# Fitting a helical minibinder to a MerR-type domain

A surface that mixes arginines with nonpolar side chains and exposed backbone poses a chemical problem: a binder has to cover the greasy parts while compensating every polar group that it takes out of water. The site here was such a surface, on an HTH merR-type domain-containing protein from Actinomycetes, and its partner was a 90-residue minibinder. All structures and effects on binding were computed, so they are plausible guesses rather than measurements.

Target sequence: MLLDTVGRSSVEGRAGVLIGELAERTGTSERLLRYYERMGLLSPQRRPNGYRFYDRCAEESVVRIRALLAAGLPTRVIRQVLPCTAENASVLPCPGVLDALRGQLSALDERSARIASARETLVRTIAAAEGALASADPASAAMRERAQEPA

Starting binder sequence: SPEEKELKELFYEVMGLLEELPDSDLAFELQQALKEAMEASDNGKAEEKALKKVEAVVAMMAKHGGKYKKEIKIAKKVIKLSRKLIKEAQ

Computed backbone of the complex, before any changes:
């Protein structure tokens, strides 16, 4: 009994979809889905007619792949941390995967800090510009002058 | 089409190069912009918006003294070919 065949043989007759339906369900273009397949992140079955067939696990995988790529992880790391079908679900990471994950987290933390600093600078700059415009506005200046006049 | 096949190959090539630059903010931004462009492939307006983001990142990369020479070269080809395909679909 081969471990790699157990879960696949049990999906006969279950609802599955072609790449176009998967794309609609996941909001992911067919071009990107084929990229995921090329990188070994998505593993469709091929039917005798050559079309790619995708089960429910594929849909969940696409959502997770998108999130991990958005976090900036390389595809080789993503392959090792993706949830698998039931027969591959709990795989200990290879040496160095934790280092890669921690390195990317550190890089994201540093980027986040730089973005926050830039945001703070812009907030101050906008506030200064708004204050300068209010002070230079003849209508506002005239109103302030009148409010300060003794009755 | 032959242009769509060429576009796929260019996209795969540049994404592979960018993956090898994990500590580069610009490489990260270029990857995200390129994926956004490929995501919008059925919507020429959305795709052009994403390609403008790709151009902006490429312009910033060009300021780094040749560090990103290969990535820039391929990304420019992706932009050019993507715009050609958008125009032909109109």
């Amino acid at each position: 009994m081969l471990l790699d065949t157990v879960g696949r043989s049990s999906v006969e007759g279950r609802a599955g979809v072609l790449i176009g339906e998967l794309a609609e369900r996941t909001g992911t273009s067919e071009r990107l889905l084929r990229y995921y397949e090329r990188m070994g992140l998505l593993s469709p079955q091929r039917r005798p007619n050559g079309y790619r067939f995708y089960d429910r696990c594929a849909e969940e995988s696409v959502v997770r792949i998108r999130a991990l790529l958005a976090a900036g992880l390389p595809t080789r790391v993503i392959r090792q941390v993706l949830p698998c079908t039931a027969e591959n679900a709990s795989v200990l990471p290879c040496p160095g995967v934790l280092d890669a994950l921690r390195g990317q987290l550190s890089a994201l933390d540093e980027r986040s800090a730089r973005i926050a600093s830039a945001r703070e600078t812009l907030v101050r700059t906008i506030a200064a510009a708004e204050g300068a415009l209010a002070s230079a506005d003849p209508a506002s200046a005239a109103m302030r002058e009148r409010a300060q006049e003794p009755a | 089409s032959p242009e769509e096949k060429e576009l796929k190959e260019l996209f795969y090539e540049v994404m592979g190069l960018l993956e090898e630059l994990p500590d580069s903010d610009l490489a990260f931004e270029l990857q995200q912009a390129l994926k956004e462009a490929m995501e919008a492939s059925d919507n020429g307006k959305a795709e052009e918006k994403a390609l403008k983001k790709v151009e902006a990142v490429v312009a910033m990369m060009a300021k780094h003294g040749g560090k990103y020479k290969k990535e820039i070269k391929i990304a420019k080809k992706v932009i050019k070919l993507s715009r050609k395909l958008i125009k032909e679909a109109q």

Each variant was made from the running best, initially the starting binder, and its mutations were carried forward only where stated. All mutations were in the binder.

## Binder phenylalanines and a helix 1 glutamate

Predicted binding strength for the F28L variant was far lower than for the running best. On binder helix 2, F28 had rested against target G72 and R111. The variant could not be placed reliably, so its contacts were unknown. A flat ring may suit glycine backbone and an arginine side chain better than a branched leucine does.

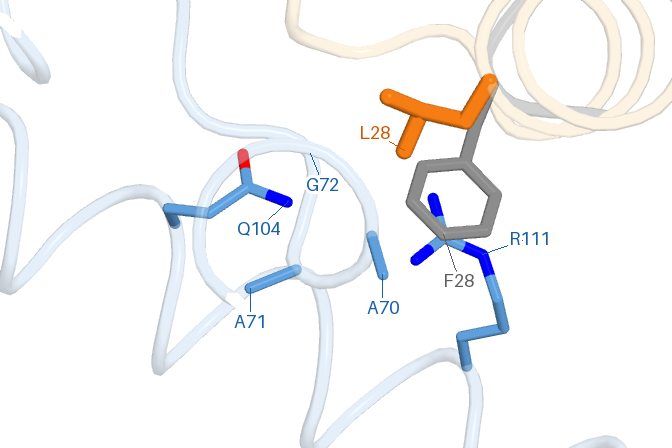
F28L laid onto the earlier design's pose, with the old side chain gray, the new one orange, and target residues including G72 and R111 blue. Throughout, dashed lines are the polar contacts of just the one model drawn; the text counts only contacts that most of the models share.

The short version for F11Y with E19Q: likely much worse binding. On binder helix 1, F11 had touched target L32 and Y35, while E19 had lain against target P74 and T75, hydrogen bonding to the threonine's side chain and backbone. No dependable complex emerged, and this pair alone could not separate the added hydroxyl from the lost charge.

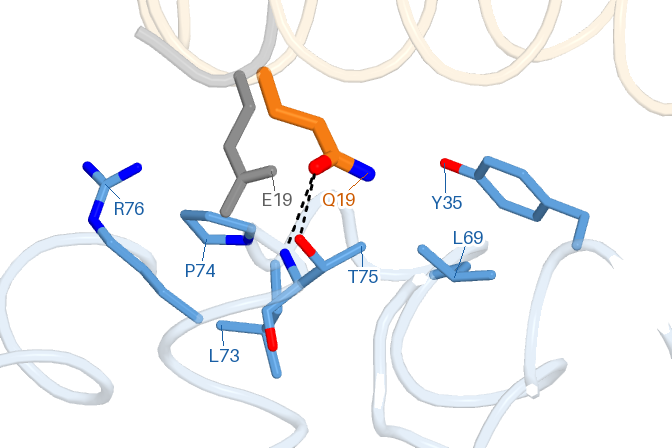
E19Q, with target residues including P74, T75 and R76.

When introduced into this binder, F28D was predicted to impair binding severely. A short carboxylate replaced the ring beside target G72 and R111, and the binding geometry became uncertain. Offering the arginine an opposite charge apparently could not replace broad aromatic packing.

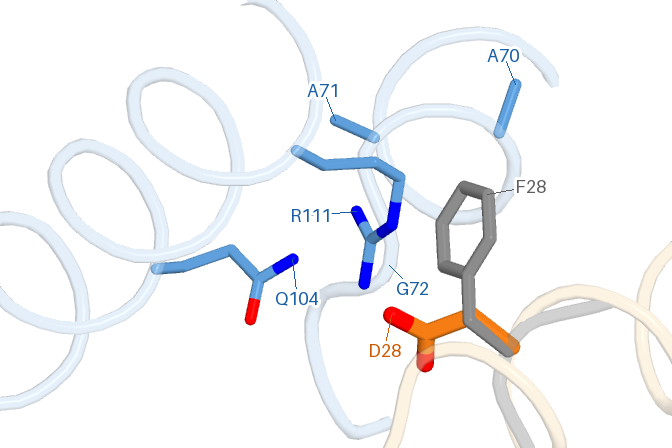
F28D laid onto the earlier design's pose, near target A70, A71, G72, Q104 and R111.

As for F11W with E19D, the binder ended up with far weaker modelled binding and no trustworthy placement. Tryptophan added bulk where F11 had met target L32 and Y35, while aspartate kept the charge of E19 but shortened its reach toward target T75. Either change could have been responsible.

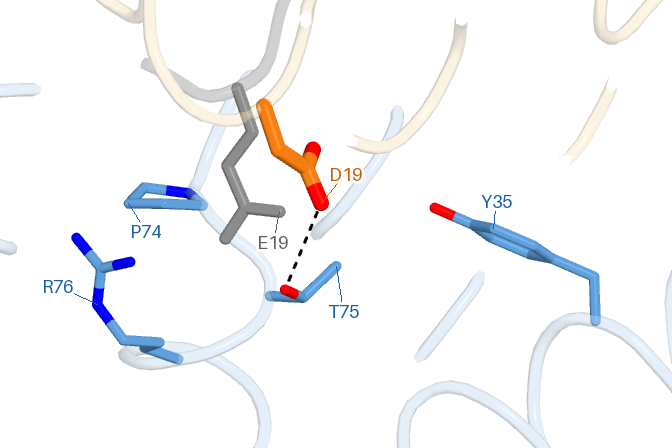
E19D, with target Y35, P74, T75 and R76.

## The end of helix 2 and a target loop

Computed binding strength for the E39Q variant was higher than for the running best. Binder E39 had touched target T28 and L32, hydrogen bonded to the backbone of S29 and paired with R66. Glutamine gave up L32 and the salt bridge, kept T28 and S29, and added a hydrogen bond to the target backbone at G27. An amide can donate as well as accept hydrogen bonds, which probably suited this loop. Elsewhere, target Y35 exchanged contact with binder F11 for binder M38. E39Q was carried forward.

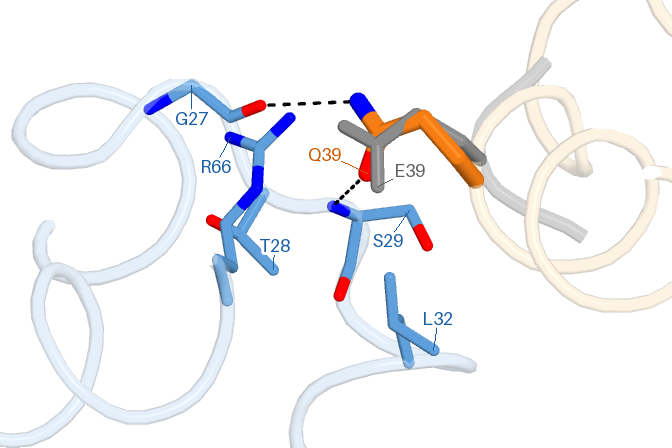
E39Q, with target G27, T28, S29, L32 and R66.

## Helix 1 and the target's arginine-rich face

The short version for K8D: likely much better binding. The helix 1 lysine had made no lasting target contact, whereas aspartate formed salt bridges with target R31 and R34 and lay against R34. Replacing a positive charge with a negative one plausibly turned repulsion into attraction. Binder L7 and E9 also settled against target R31 and R38, respectively, although some contacts elsewhere lapsed, including binder F28 with target G72. K8D joined the running best.

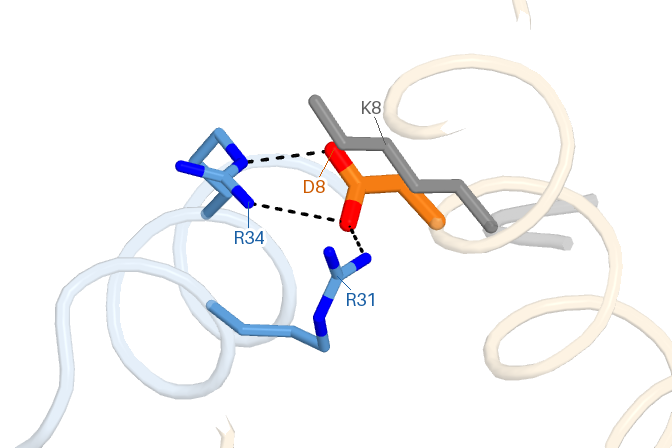
K8D, with target R31 and R34.

When introduced into this binder, F11Y had no clear effect on predicted binding. Binder F11 by now leaned on target R31, and tyrosine did the same. This tolerance cast suspicion on E19Q in the earlier pair, although the surrounding interface had since changed.

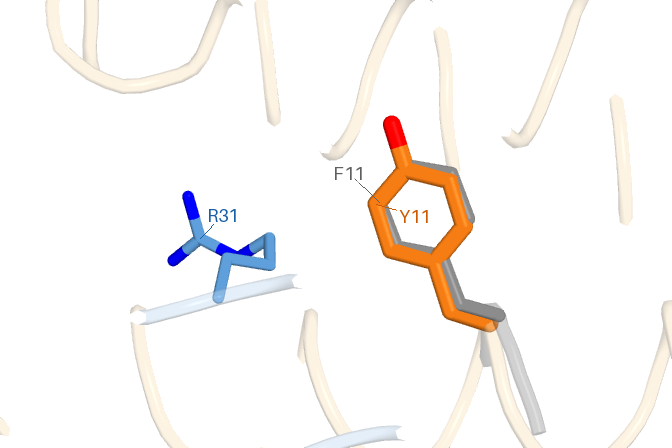
F11Y beside target R31.

As for E4D, the binder was expected to bind about as well as before. Near the start of helix 1, E4 had only grazed target R31. Aspartate formed a salt bridge with that arginine and hydrogen bonded to it through its own backbone. The new contacts brought no evident benefit, perhaps because binder D8 already engaged R31.

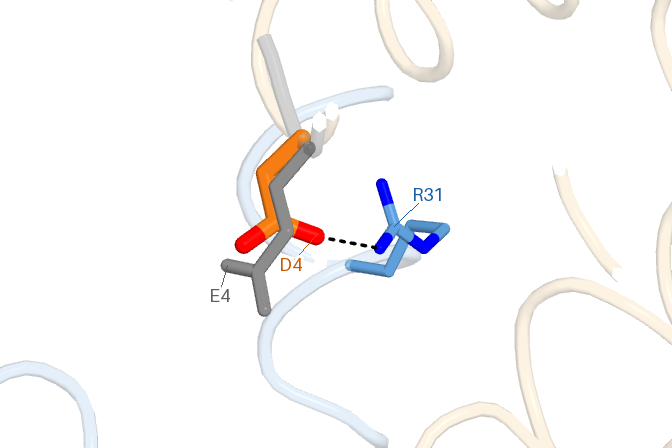
E4D beside target R31.

Predicted binding strength for the variant combining E4D and D8Y was far lower than for the running best. Binder D4 only brushed target R31, and Y8 lay against R31 and R34 without the former salt bridges. Since E4D alone had been neutral, D8Y was the likely cause: a ring seemed a poor substitute for negative charge here.

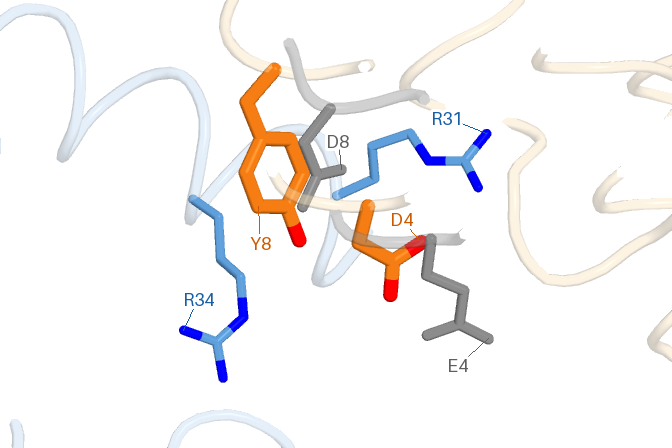
D8Y and E4D, with target R31 and R34.

The short version for Y12R: likely much worse binding. On helix 1, Y12 had nestled against target R38 and M39. Arginine kept both contacts and reached target Y35, but brought its positive charge close to R38, which also lost its packing with binder E9. Repulsion probably outweighed the added contact.

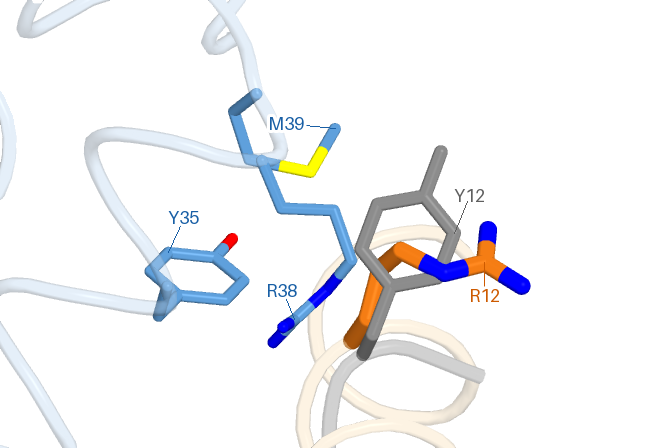
Y12R, with target Y35, R38 and M39.

When introduced together, D8Q and S41W were predicted to impair binding. Neutral Q8 lost the salt bridges and scarcely reached target R31 and R34. In the binder loop, W41 touched R31, as serine had, while binder L7 and F11 lost hold of that arginine. The missing charge was a plausible cause, but the bulky tryptophan could have contributed.

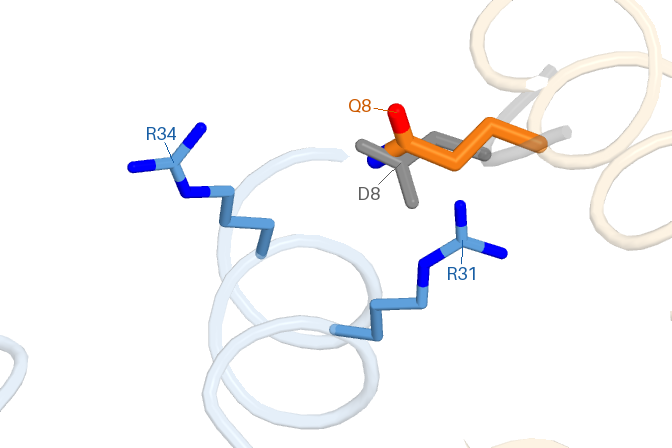
D8Q, with target R31 and R34.

## Along both binder helices

As for L26E, the binder ended up with about the same modelled binding. Neither leucine nor glutamate at this helix 2 position kept contact with the target, so the added charge presumably had no partner there.

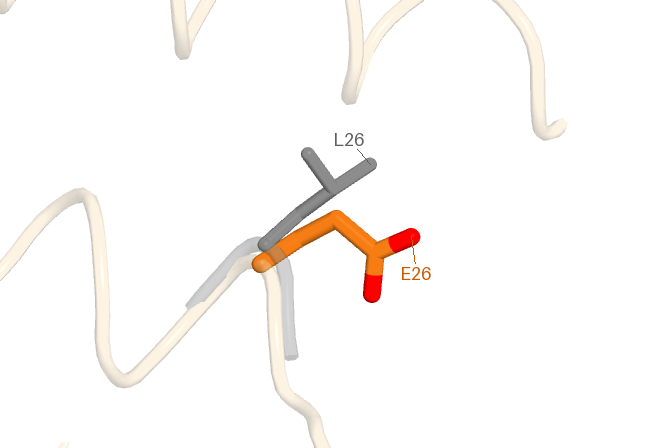
L26E, with no target residue near enough to be drawn.

Computed binding strength for the D8E variant was level with the running best. The longer glutamate rested against target R34 without aspartate's salt bridges, while binder E4 and E47 paired with target R31. Negative charge in this neighbourhood may have mattered more than any particular pairing.

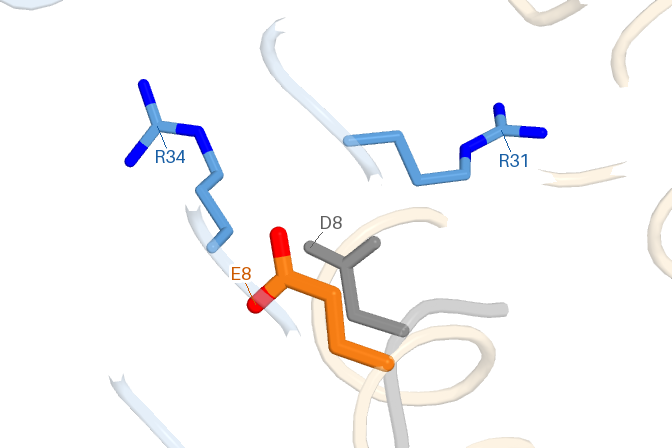
D8E, with target R31 and R34.

The short version for M15F with F28M: likely worse binding. On helix 1, F15 met target Y35 just as methionine had, but on helix 2, M28 lost the ring's contact with target R111. That loss agreed with the earlier replacements of F28, although the effect of M15F was not isolated.

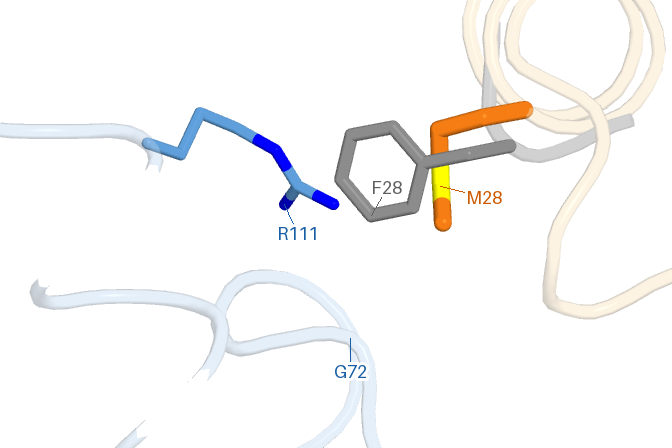
F28M, with target G72 and R111.

When introduced together, D23G and K35L improved predicted binding. Binder loop position 23 had no persistent target contact before or after. On helix 2, K35 had hydrogen bonded to the backbone of target L69, whereas leucine packed against that residue. Binder F28 also gained contact with target G72 and L108, and binder E4 paired with target R31. Leucine may have been cheaper to bury than lysine, and glycine may have eased the loop, but neither could be credited alone. Both were carried forward.

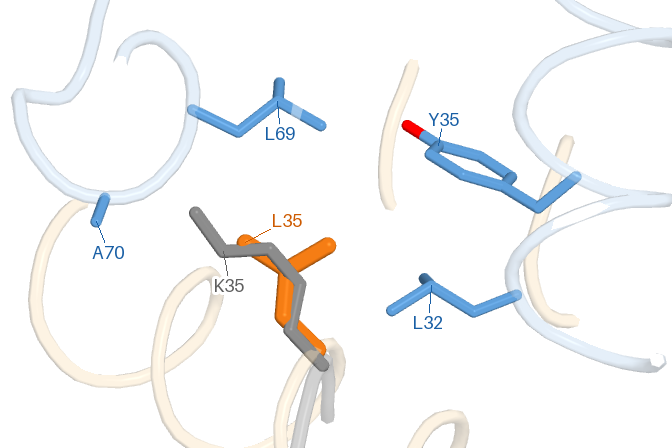
K35L, with target L32, Y35, L69 and A70.

As for D8E in this new background, the binder was expected to bind about as well as before. Glutamate again touched target R34 without the salt bridges of D8, and binder E47 paired with target R31. Either acid seemed acceptable, and aspartate stayed.

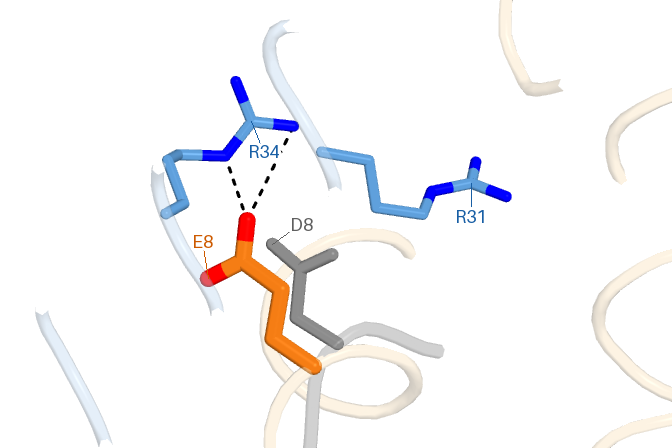
D8E beside target R31 and R34.

## The whole interface

The best design overall carried K8D, D23G, K35L and E39Q. Its interface was modelled with confidence, and it was predicted to bind far better than the start.

Final binder sequence: SPEEKELDELFYEVMGLLEELPGSDLAFELQQALLEAMQASDNGKAEEKALKKVEAVVAMMAKHGGKYKKEIKIAKKVIKLSRKLIKEAQ

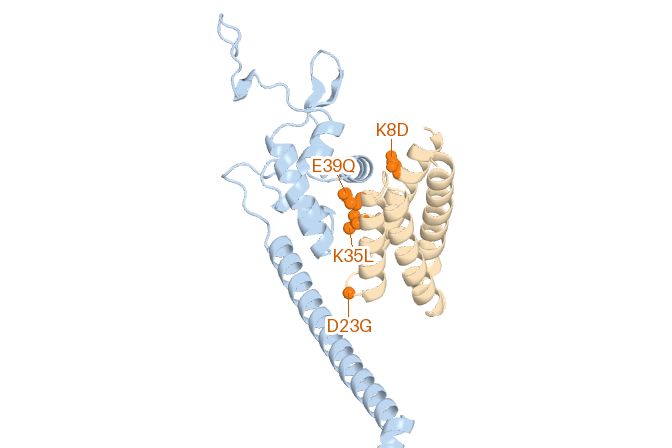
The final complex, with the target pale blue, the binder pale orange, and side chains that differ from the start as orange spheres.

The predictions favored an acid, aspartate or glutamate, at binder position 8 facing target R31 and R34. They favored phenylalanine at position 28 against target G72, L108 and R111, and an amide at position 39 for the target backbone at G27 and S29. Leucine at position 35 beside target L69 was favored in combination with glycine at 23.

The best model also retained binder Y12 against target R38 and M39, binder M15 and M38 around target Y35, and binder E19 hydrogen bonded to target T75. Binder D25 paired with target R111 and R114. Of these binder residues, only Y12 had been varied alone, so the needs of the others were less certain.

The changes to avoid, by these predictions, were positive charge at binder positions 8 or 12, probably a neutral residue at 8 or a substitution of E19, and loss of the ring at 28. A nearby target arginine did not always call for an acid: position 8 favored negative charge, whereas position 28 favored an aromatic face.